A tyrosine stood out in the binding site of this target, an ABM domain-containing protein, offering both a ring to pack against and a hydroxyl for hydrogen bonds.

Target sequence: MIAVIFEVWPTEGEKQHYLDIAAGLRAELETIDGFLSVERFQSIGNPDKMLSLSFFRDEEAVRAWRNTLPHRAAQSLGRSGVFSDYRLRIAQVIRDYGLEEREEAPADSRKAHPAEGNGLG

Starting design, a three-helix minibinder of 71 residues: SELERIFREALELGKREAPRLTSDPEAAREIVEEFERFLEILRRRGIKYSPEAIFRAFLIEFVQRAELARQ

Folding the sequences together gives this model.
Amino acid sequence: MIAVIFEVWPTEGEKQHYLDIAAGLRAELETIDGFLSVERFQSIGNPDKMLSLSFFRDEEAVRAWRNTLPHRAAQSLGRSGVFSDYRLRIAQVIRDYGLEEREEAPADSRKAHPAEGNGLG
Amino acid sequence: SELERIFREALELGKREAPRLTSDPEAAREIVEEFERFLEILRRRGIKYSPEAIFRAFLIEFVQRAELARQ
Repeated sequence: MIAVIFEVWPTEGEKQHYLDIAAGLRAELETIDGFLSVERFQSIGNPDKMLSLSFFRDEEAVRAWRNTLPHRAAQSLGRSGVFSDYRLRIAQVIRDYGLEEREEAPADSRKAHPAEGNGLG
Repeated sequence: SELERIFREALELGKREAPRLTSDPEAAREIVEEFERFLEILRRRGIKYSPEAIFRAFLIEFVQRAELARQ
């Protein structure tokens, strides 16, 4: 599983409208074989910063999504007017586990916090 | 309708601005074509925002995709 981690600092005035509009684009990504999920987050501590977090089955799925964009536009587009800054990380997910999905949790964590089906705090 | 007016104005804005984003006329045409596809998605969803907000959201998405394409 591949995580695509995009930290973005859009120019002033676009963030709230962007988040609403971007939520409508999920349907296009869902047609990509190997697309798993996408969600966008507003940084609490830095109001100018957003995170776009997406997950793909493998690097082939990331390449398929990447290759949907026209080649010349992808290579020649200037970026300075849209972001004040950005950072992209592409990472392999080493472990994937949750509150109930414990199979991939580290062995010490699995012993300390086995899968729990109760909602008691 | 108001929605059709908004999308017509957004497309005209995109046609004016795309040549300012690149020195390659073919790339500018490709950007407008991608923006037309973006507008079609928003039209089906009935999303109402100003033409400028729509075009800026498109650019934020498009630049992220373009950065991935360079990897």

Every structure here was predicted, and every effect rests on a computed assessment of the interface rather than a measurement.

That tyrosine, the target's Tyr18, met the binder's third helix, while the second helix lay across neighbouring target helices. Below, residues belong to the binder unless assigned to the target. Each mutant was made from the incumbent, the best design up to that point.

## Mutant 1

Tyr49Gly + Glu61Gln + Ala69Val altered both loop and helix positions. Loop residue Tyr49 had touched target His17, Asp20 and Ile21; Glu61, in the third helix, had bonded to target Tyr18 and Arg40; and Ala69, in the tail, had met target Arg66.

Predicted affinity fell. The mutant could not be placed reliably, so no contacts explained the loss, and no single swap could be blamed.

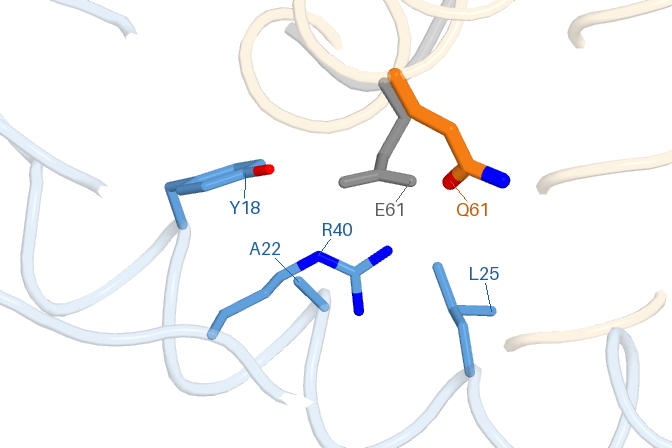
Glu61Gln is shown with the old side chain gray, the new one orange, and target Tyr18, Ala22, Leu25 and Arg40 blue. These views use one predicted model apiece and draw its polar contacts as dashes; only those that persist from model to model count as bonds in the text.

## Mutant 2

Next came Glu34Ser + Arg45Asn + Gln64Lys. On the second helix, Glu34 had touched target Leu69 and Pro70, and Arg45 target Gly24. Gln64, on the third, had sat among target Phe6, Val8 and Phe83, hydrogen-bonding to target Tyr18.

The modelled interface held roughly steady, and the incumbent stayed. Lys64 bonded to target Ser52 but approached the positive target Arg40, while Ser34 made little contact and Arg65 gained a salt bridge to target Glu28. Gains and losses may have cancelled.

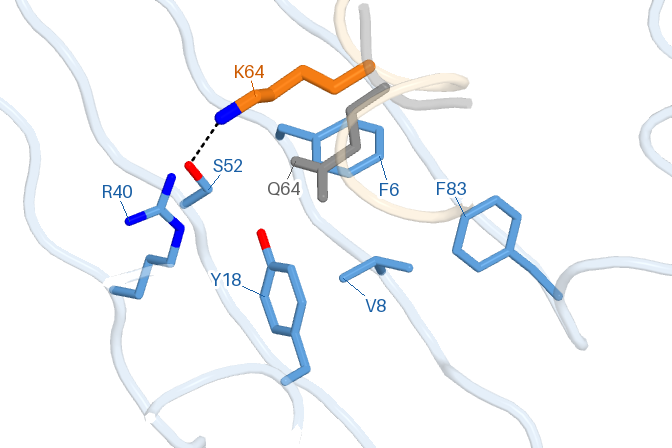
Gln64Lys is shown with target Phe6, Tyr18, Arg40 and Ser52.

## Mutant 3

Gln64Ile + Ala66Phe + Ala69Ile made the binder's far end greasier. Gln64 had bonded to target Tyr18, and the alanines had rested against target Ala74 and Arg66, respectively.

The modelled interface deteriorated, leaving no dependable binding geometry. One possibility is that a ring needed more room than Ala66 had occupied.

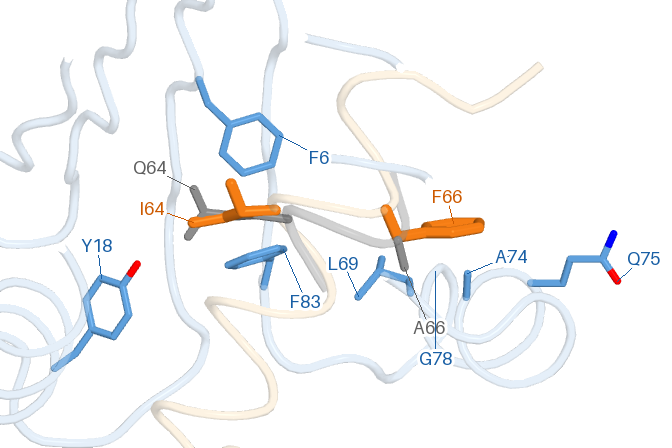
Gln64Ile + Ala66Phe appear with target Phe6, Tyr18, Leu69 and Ala74.

## Mutant 4

Glu26Asn + Tyr49Arg + Glu61Tyr replaced residues that had faced target Arg72, Asp20 and Tyr18, in that order.

Predicted affinity dropped, and the binder's position became uncertain. Losing two acids while adding an arginine may have suited this arginine-rich site poorly, as may the bulk of Tyr61.

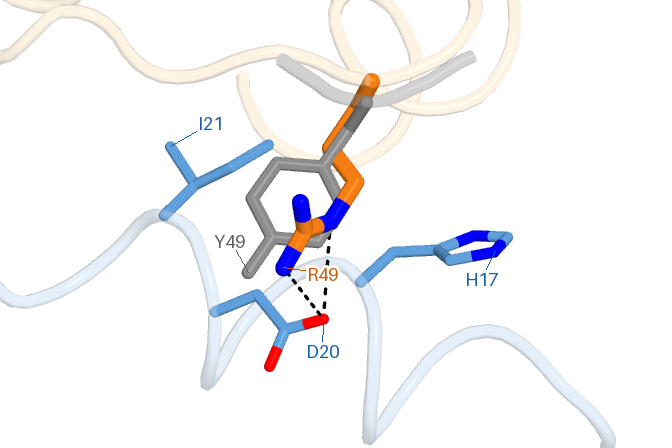
Tyr49Arg is drawn beside target His17, Asp20 and Ile21.

## Mutant 5

Phe38Met + Glu61Gln approached one target helix from two directions. Phe38, on the second helix, had covered target Ile21 and Leu25. Glu61 had touched target Tyr18 and Leu25 and formed a salt bridge with target Arg40.

Predicted affinity rose, and this mutant became the incumbent. Met38 kept the same partners, while Gln61 gave up the salt bridge and settled against target Tyr18, Ile21, Ala22 and Leu25. Arg37 also paired with target Glu28. A flexible methionine and a neutral amide, which is cheaper to bury than a charge, plausibly fitted this nonpolar patch better, though their contributions were not separated.

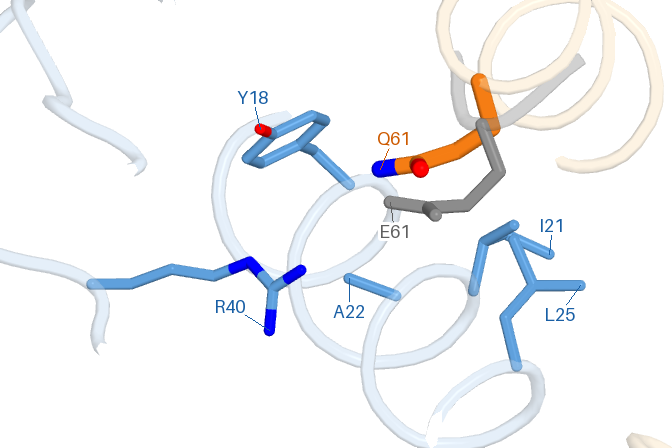
Glu61Gln is shown among target Tyr18, Ile21, Ala22, Leu25 and Arg40.

## Mutant 6

Glu26Asp + Leu42Asp put aspartates near opposite ends of the second helix, where Glu26 had leaned on target Arg72 and Leu42 on target Ile21.

The modelled interface deteriorated sharply, with no trustworthy placement. Asp42 was the likelier culprit, since it brought a charge to a hydrophobic contact near the target's own Asp20.

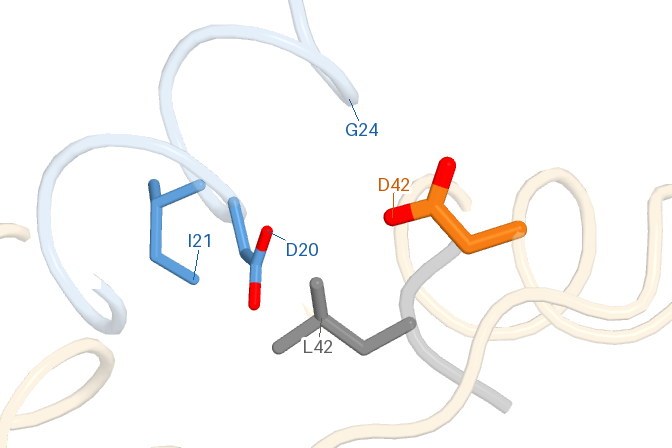
Leu42Asp, overlaid on the incumbent's pose, is shown with target Asp20, Ile21 and Gly24.

## Mutant 7

Thr22Asn + Ile41His + Ala66Trp changed a loop residue that had hydrogen-bonded to target Ser76, along with helix residues lying against target Gly24 and Ala74.

Predicted affinity fell steeply, and no convincing complex emerged. As with the earlier phenylalanine, crowding at position 66 was plausible but unproven.

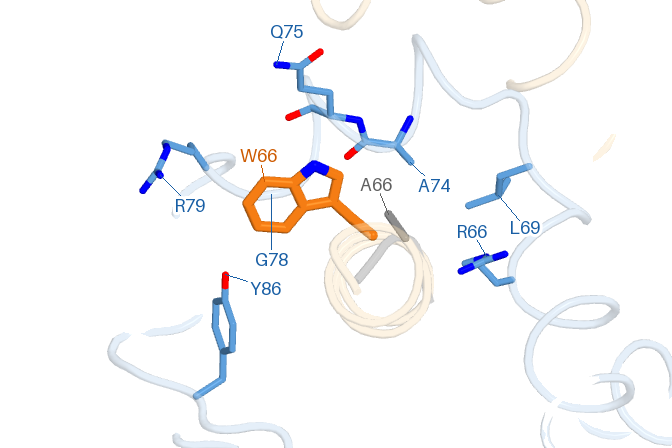
Ala66Trp appears with target Arg66, Leu69, Ala74 and Gly78.

## Mutant 8

Glu26Lys + Phe58Tyr + Phe62Tyr reversed a charge beside target Arg72 and added hydroxyls to two third-helix rings. Phe58 had only grazed target Ile21, whereas Phe62 had nestled among target Leu69, Ala73, Ala74 and Leu77.

A large fall in predicted affinity followed, without a reliable structure. A hydroxyl is costly to bury in a nonpolar pocket, and Lys26 may also have repelled the target arginine.

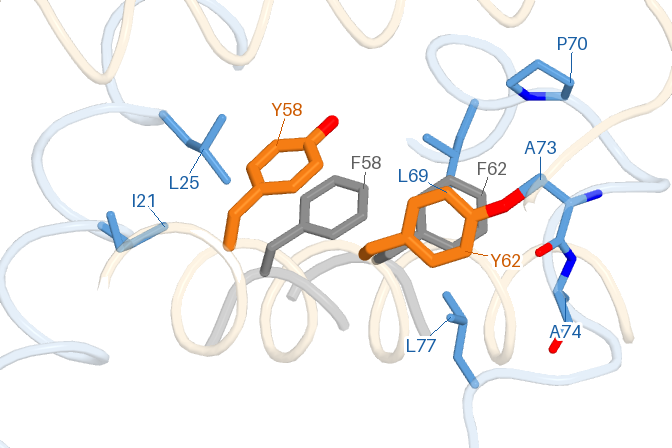
Phe58Tyr + Phe62Tyr are drawn with target Ile21, Leu69, Ala73 and Leu77.

## Mutant 9

In Glu34Tyr + Arg65Asp, the outgoing glutamate had touched target Leu69 and Pro70. Arg65, on the third helix, had stretched along target Trp65, Arg66 and Leu69 and hydrogen-bonded to target Thr68.

The modelled interface deteriorated. Tyr34 retained only target Pro70, and Asp65 only target Leu69. Aspartate was probably too short to replace the arginine, whose long stem packs while its tip bonds.

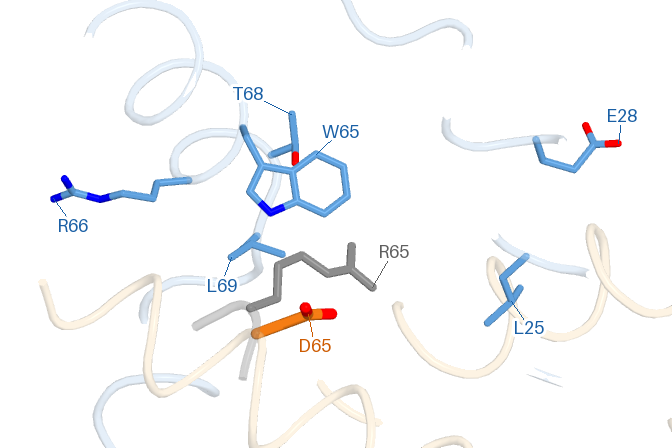
Arg65Asp is shown with target Trp65, Arg66, Thr68 and Leu69.

## Mutant 10

Tyr49Glu + Phe62Pro removed two rings, the first from beside target His17 and Asp20, the second from between target Leu69 and Leu77.

Predicted affinity plunged, and the binding mode was unresolved. Proline probably both emptied the pocket and disturbed the third helix, since it cannot donate a backbone hydrogen bond. Glu49 may have added repulsion from target Asp20.

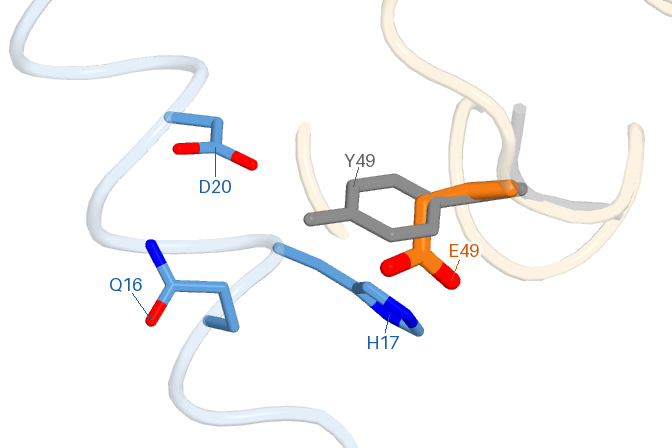
Tyr49Glu, superimposed on the incumbent's pose, appears with target Gln16, His17 and Asp20.

## Mutant 11

Glu26Tyr + Gln64Val replaced polar residues that had rested on target Arg72 and Phe6, respectively.

The modelled interface deteriorated greatly. Both new side chains kept those partners, although Leu21 lost touch with target Leu77. Valine is a poor helix former, but the contacts did not explain so large a loss.

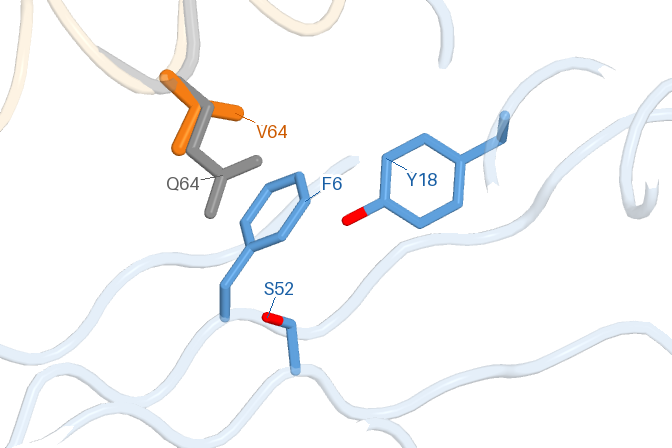
Gln64Val is drawn with target Phe6, Tyr18 and Ser52.

## Mutant 12

Ile31Phe + Met38Phe + Val63Phe put rings at three hydrophobic positions. Ile31 had touched target Ala73 and Leu77, and Met38 target Ile21 and Leu25. Val63 had fitted among target Leu77, Gly78, Arg79, Val82 and Tyr86.

Predicted affinity fell a long way. Phe31 lost target Ala73, and Phe63 reached only target Arg79 and Phe83, suggesting that the rings were too big for these recesses. Phe38 kept its partners, but the bridge from Arg37 to target Glu28 disappeared.

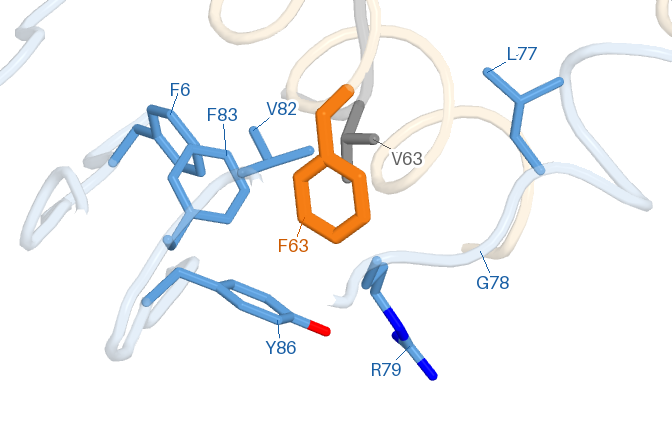
Val63Phe appears with target Leu77, Arg79, Val82, Phe83 and Tyr86.

## Mutant 13

The swaps here were Glu30Asp + Tyr49Arg + Leu59Met. Glu30, on the second helix, had hydrogen-bonded to the backbone of target Arg72 and Ala73. Tyr49 had met target His17 and Asp20, and Leu59 target Gly81.

The modelled interface deteriorated severely, and its geometry was uncertain. Glu30 appeared to cap the exposed amides at the start of a target helix, which a shorter acid might not reach.

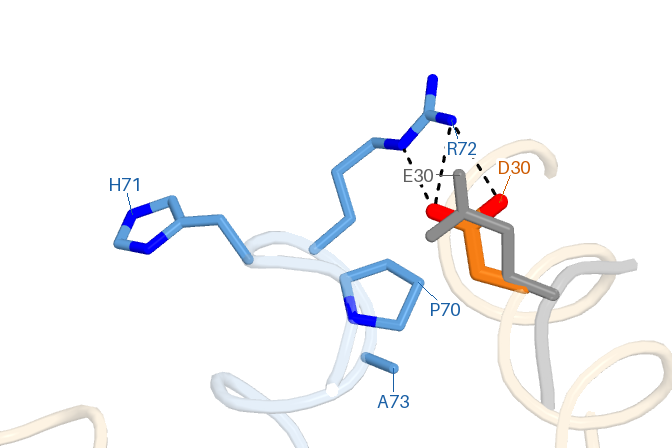
Glu30Asp is shown beside target Pro70, His71, Arg72 and Ala73.

## Mutant 14

Ile41Ala + Arg56Gln shortened two side chains. Ile41 had covered target Gly24, and Arg56, early in the third helix, had formed a salt bridge with target Glu14.

Predicted affinity dropped sharply. Both replacements merely brushed the target, Met38 lost target Ile21, and Arg37 lost target Glu28. Reduced packing and lost charge pairing probably both contributed.

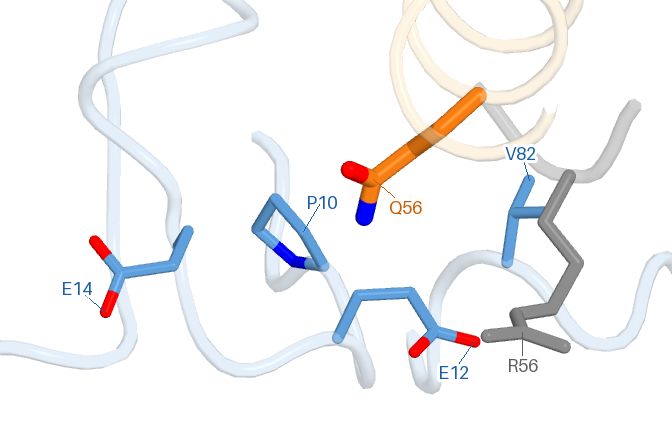
Arg56Gln is drawn with target Pro10, Glu12, Glu14 and Val82.

## Mutant 15

Ile47Val + Arg56Asn + Ile60Val trimmed three residues. Loop residue Ile47 had touched target Asp20, Arg56 had paired with target Glu14, and Ile60 had pressed against target Phe6, Tyr18 and Ser84.

The modelled interface deteriorated heavily, with no credible placement. The shorter side chains may have left gaps, particularly beside the target's aromatic rings.

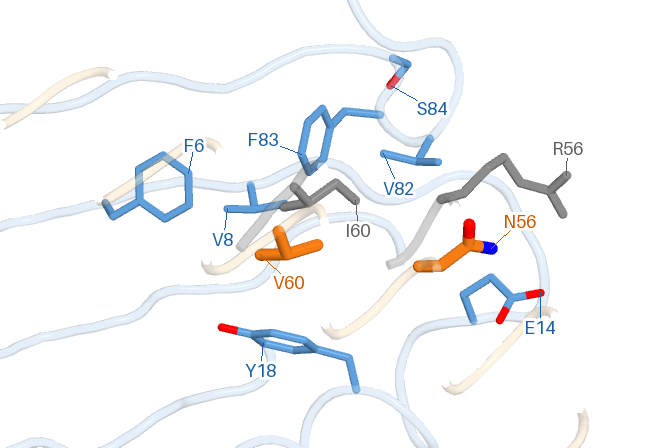
Arg56Asn + Ile60Val appear with target Phe6, Glu14, Tyr18 and Ser84.

## Mutant 16

Glu30Val + Leu68Tyr + Ala69Gln changed the acid bonded to the target's backbone and two residues near the tail. Leu68 had sat among target Val4, Val62, Trp65, Arg66 and Leu88, and Ala69 against target Arg63 and Arg66.

Predicted affinity fell far below the incumbent's, and the new contacts could not be established. Valine's side chain cannot cap a helix, and tyrosine may have overfilled the leucine's pocket.

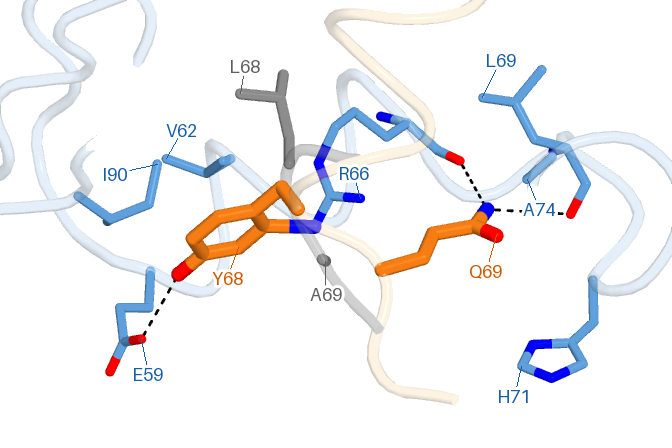
Leu68Tyr + Ala69Gln are shown with target Val62, Arg66, Leu69 and Ile90.

## Mutant 17

Lys48Leu + Tyr49Gly + Ala69Val altered the tail and the loop before the third helix. Lys48 had lacked a steady partner, Tyr49 had touched target His17 and bonded to target Asp20, and Ala69 had met target Arg63 and Arg66.

The modelled interface improved greatly, making this mutant the incumbent. Leu48 and Gly49 only skimmed target His17, and Val69 kept the alanine's partners. Elsewhere, Leu42, Ile54 and Ala57 gained contact with target Asp20, His17 and Tyr18, respectively, while Ala53 left target His17. Removing the ring may have let the helices settle closer, and valine may have covered the arginine stems better, but no swap was tested alone.

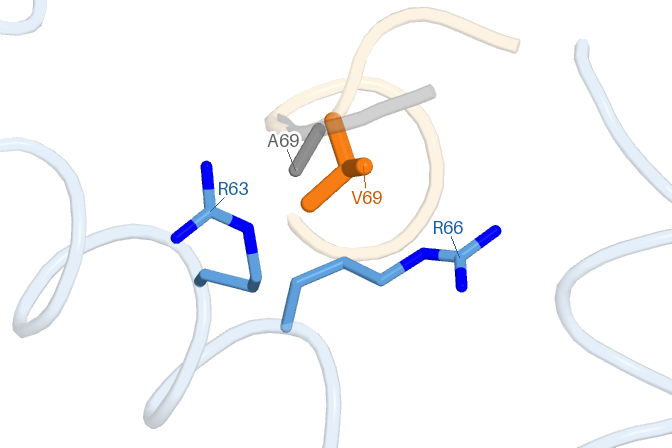
Ala69Val is drawn with target Arg63 and Arg66.

## What the predictions favor

The best design overall was mutant 17: SELERIFREALELGKREAPRLTSDPEAAREIVEEFERMLEILRRRGILGSPEAIFRAFLIQFVQRAELVRQ

It carried Phe38Met + Lys48Leu + Tyr49Gly + Glu61Gln + Ala69Val, and its predicted affinity had risen far above the start's. Three of those swaps had lost together in mutant 1, which lacked only Met38 and Leu48, so a losing combination did not rule out its parts.

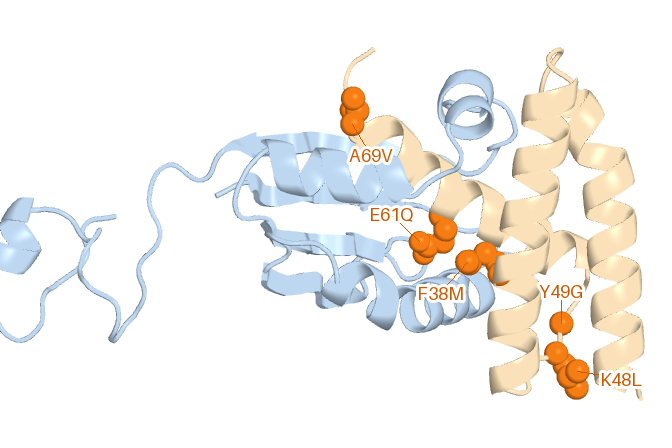
The whole final complex is shown with the target pale blue, the binder pale orange, and side chains that differ from the start as orange spheres.

The predictions favored a third helix with closely fitted hydrophobic side chains: Ile60 against target Phe6 and Tyr18, Phe62 between target Leu69 and Leu77, Val63 beside target Val82, small Ala66 against target Ala74, and Leu68 beside target Trp65. Neutral Gln61 and Gln64 hydrogen-bonded to target Tyr18, the former through that residue's backbone. On the second helix, Ile31 met target Ala73 and Leu77, while Met38, Ile41 and Leu42 covered the surface around target Ile21 and Gly24.

Around this core, the favored design kept long charged side chains: Glu30 at the backbone of target Arg72 and Ala73, Arg37 at target Glu28, Arg56 near target Glu14, and Arg65 at target Thr68. Leu48, Gly49 and Val69 were favored as a set, alongside Met38 and Gln61.

Because swaps always came in groups, the cautions remain inferences. The predictions argued against large rings at binder positions 31, 63, 66 and 68, a hydroxyl or proline at 62, acids at 42 and 65, valine or isoleucine at 64, and shorter side chains at 30, 41, 56 and 60.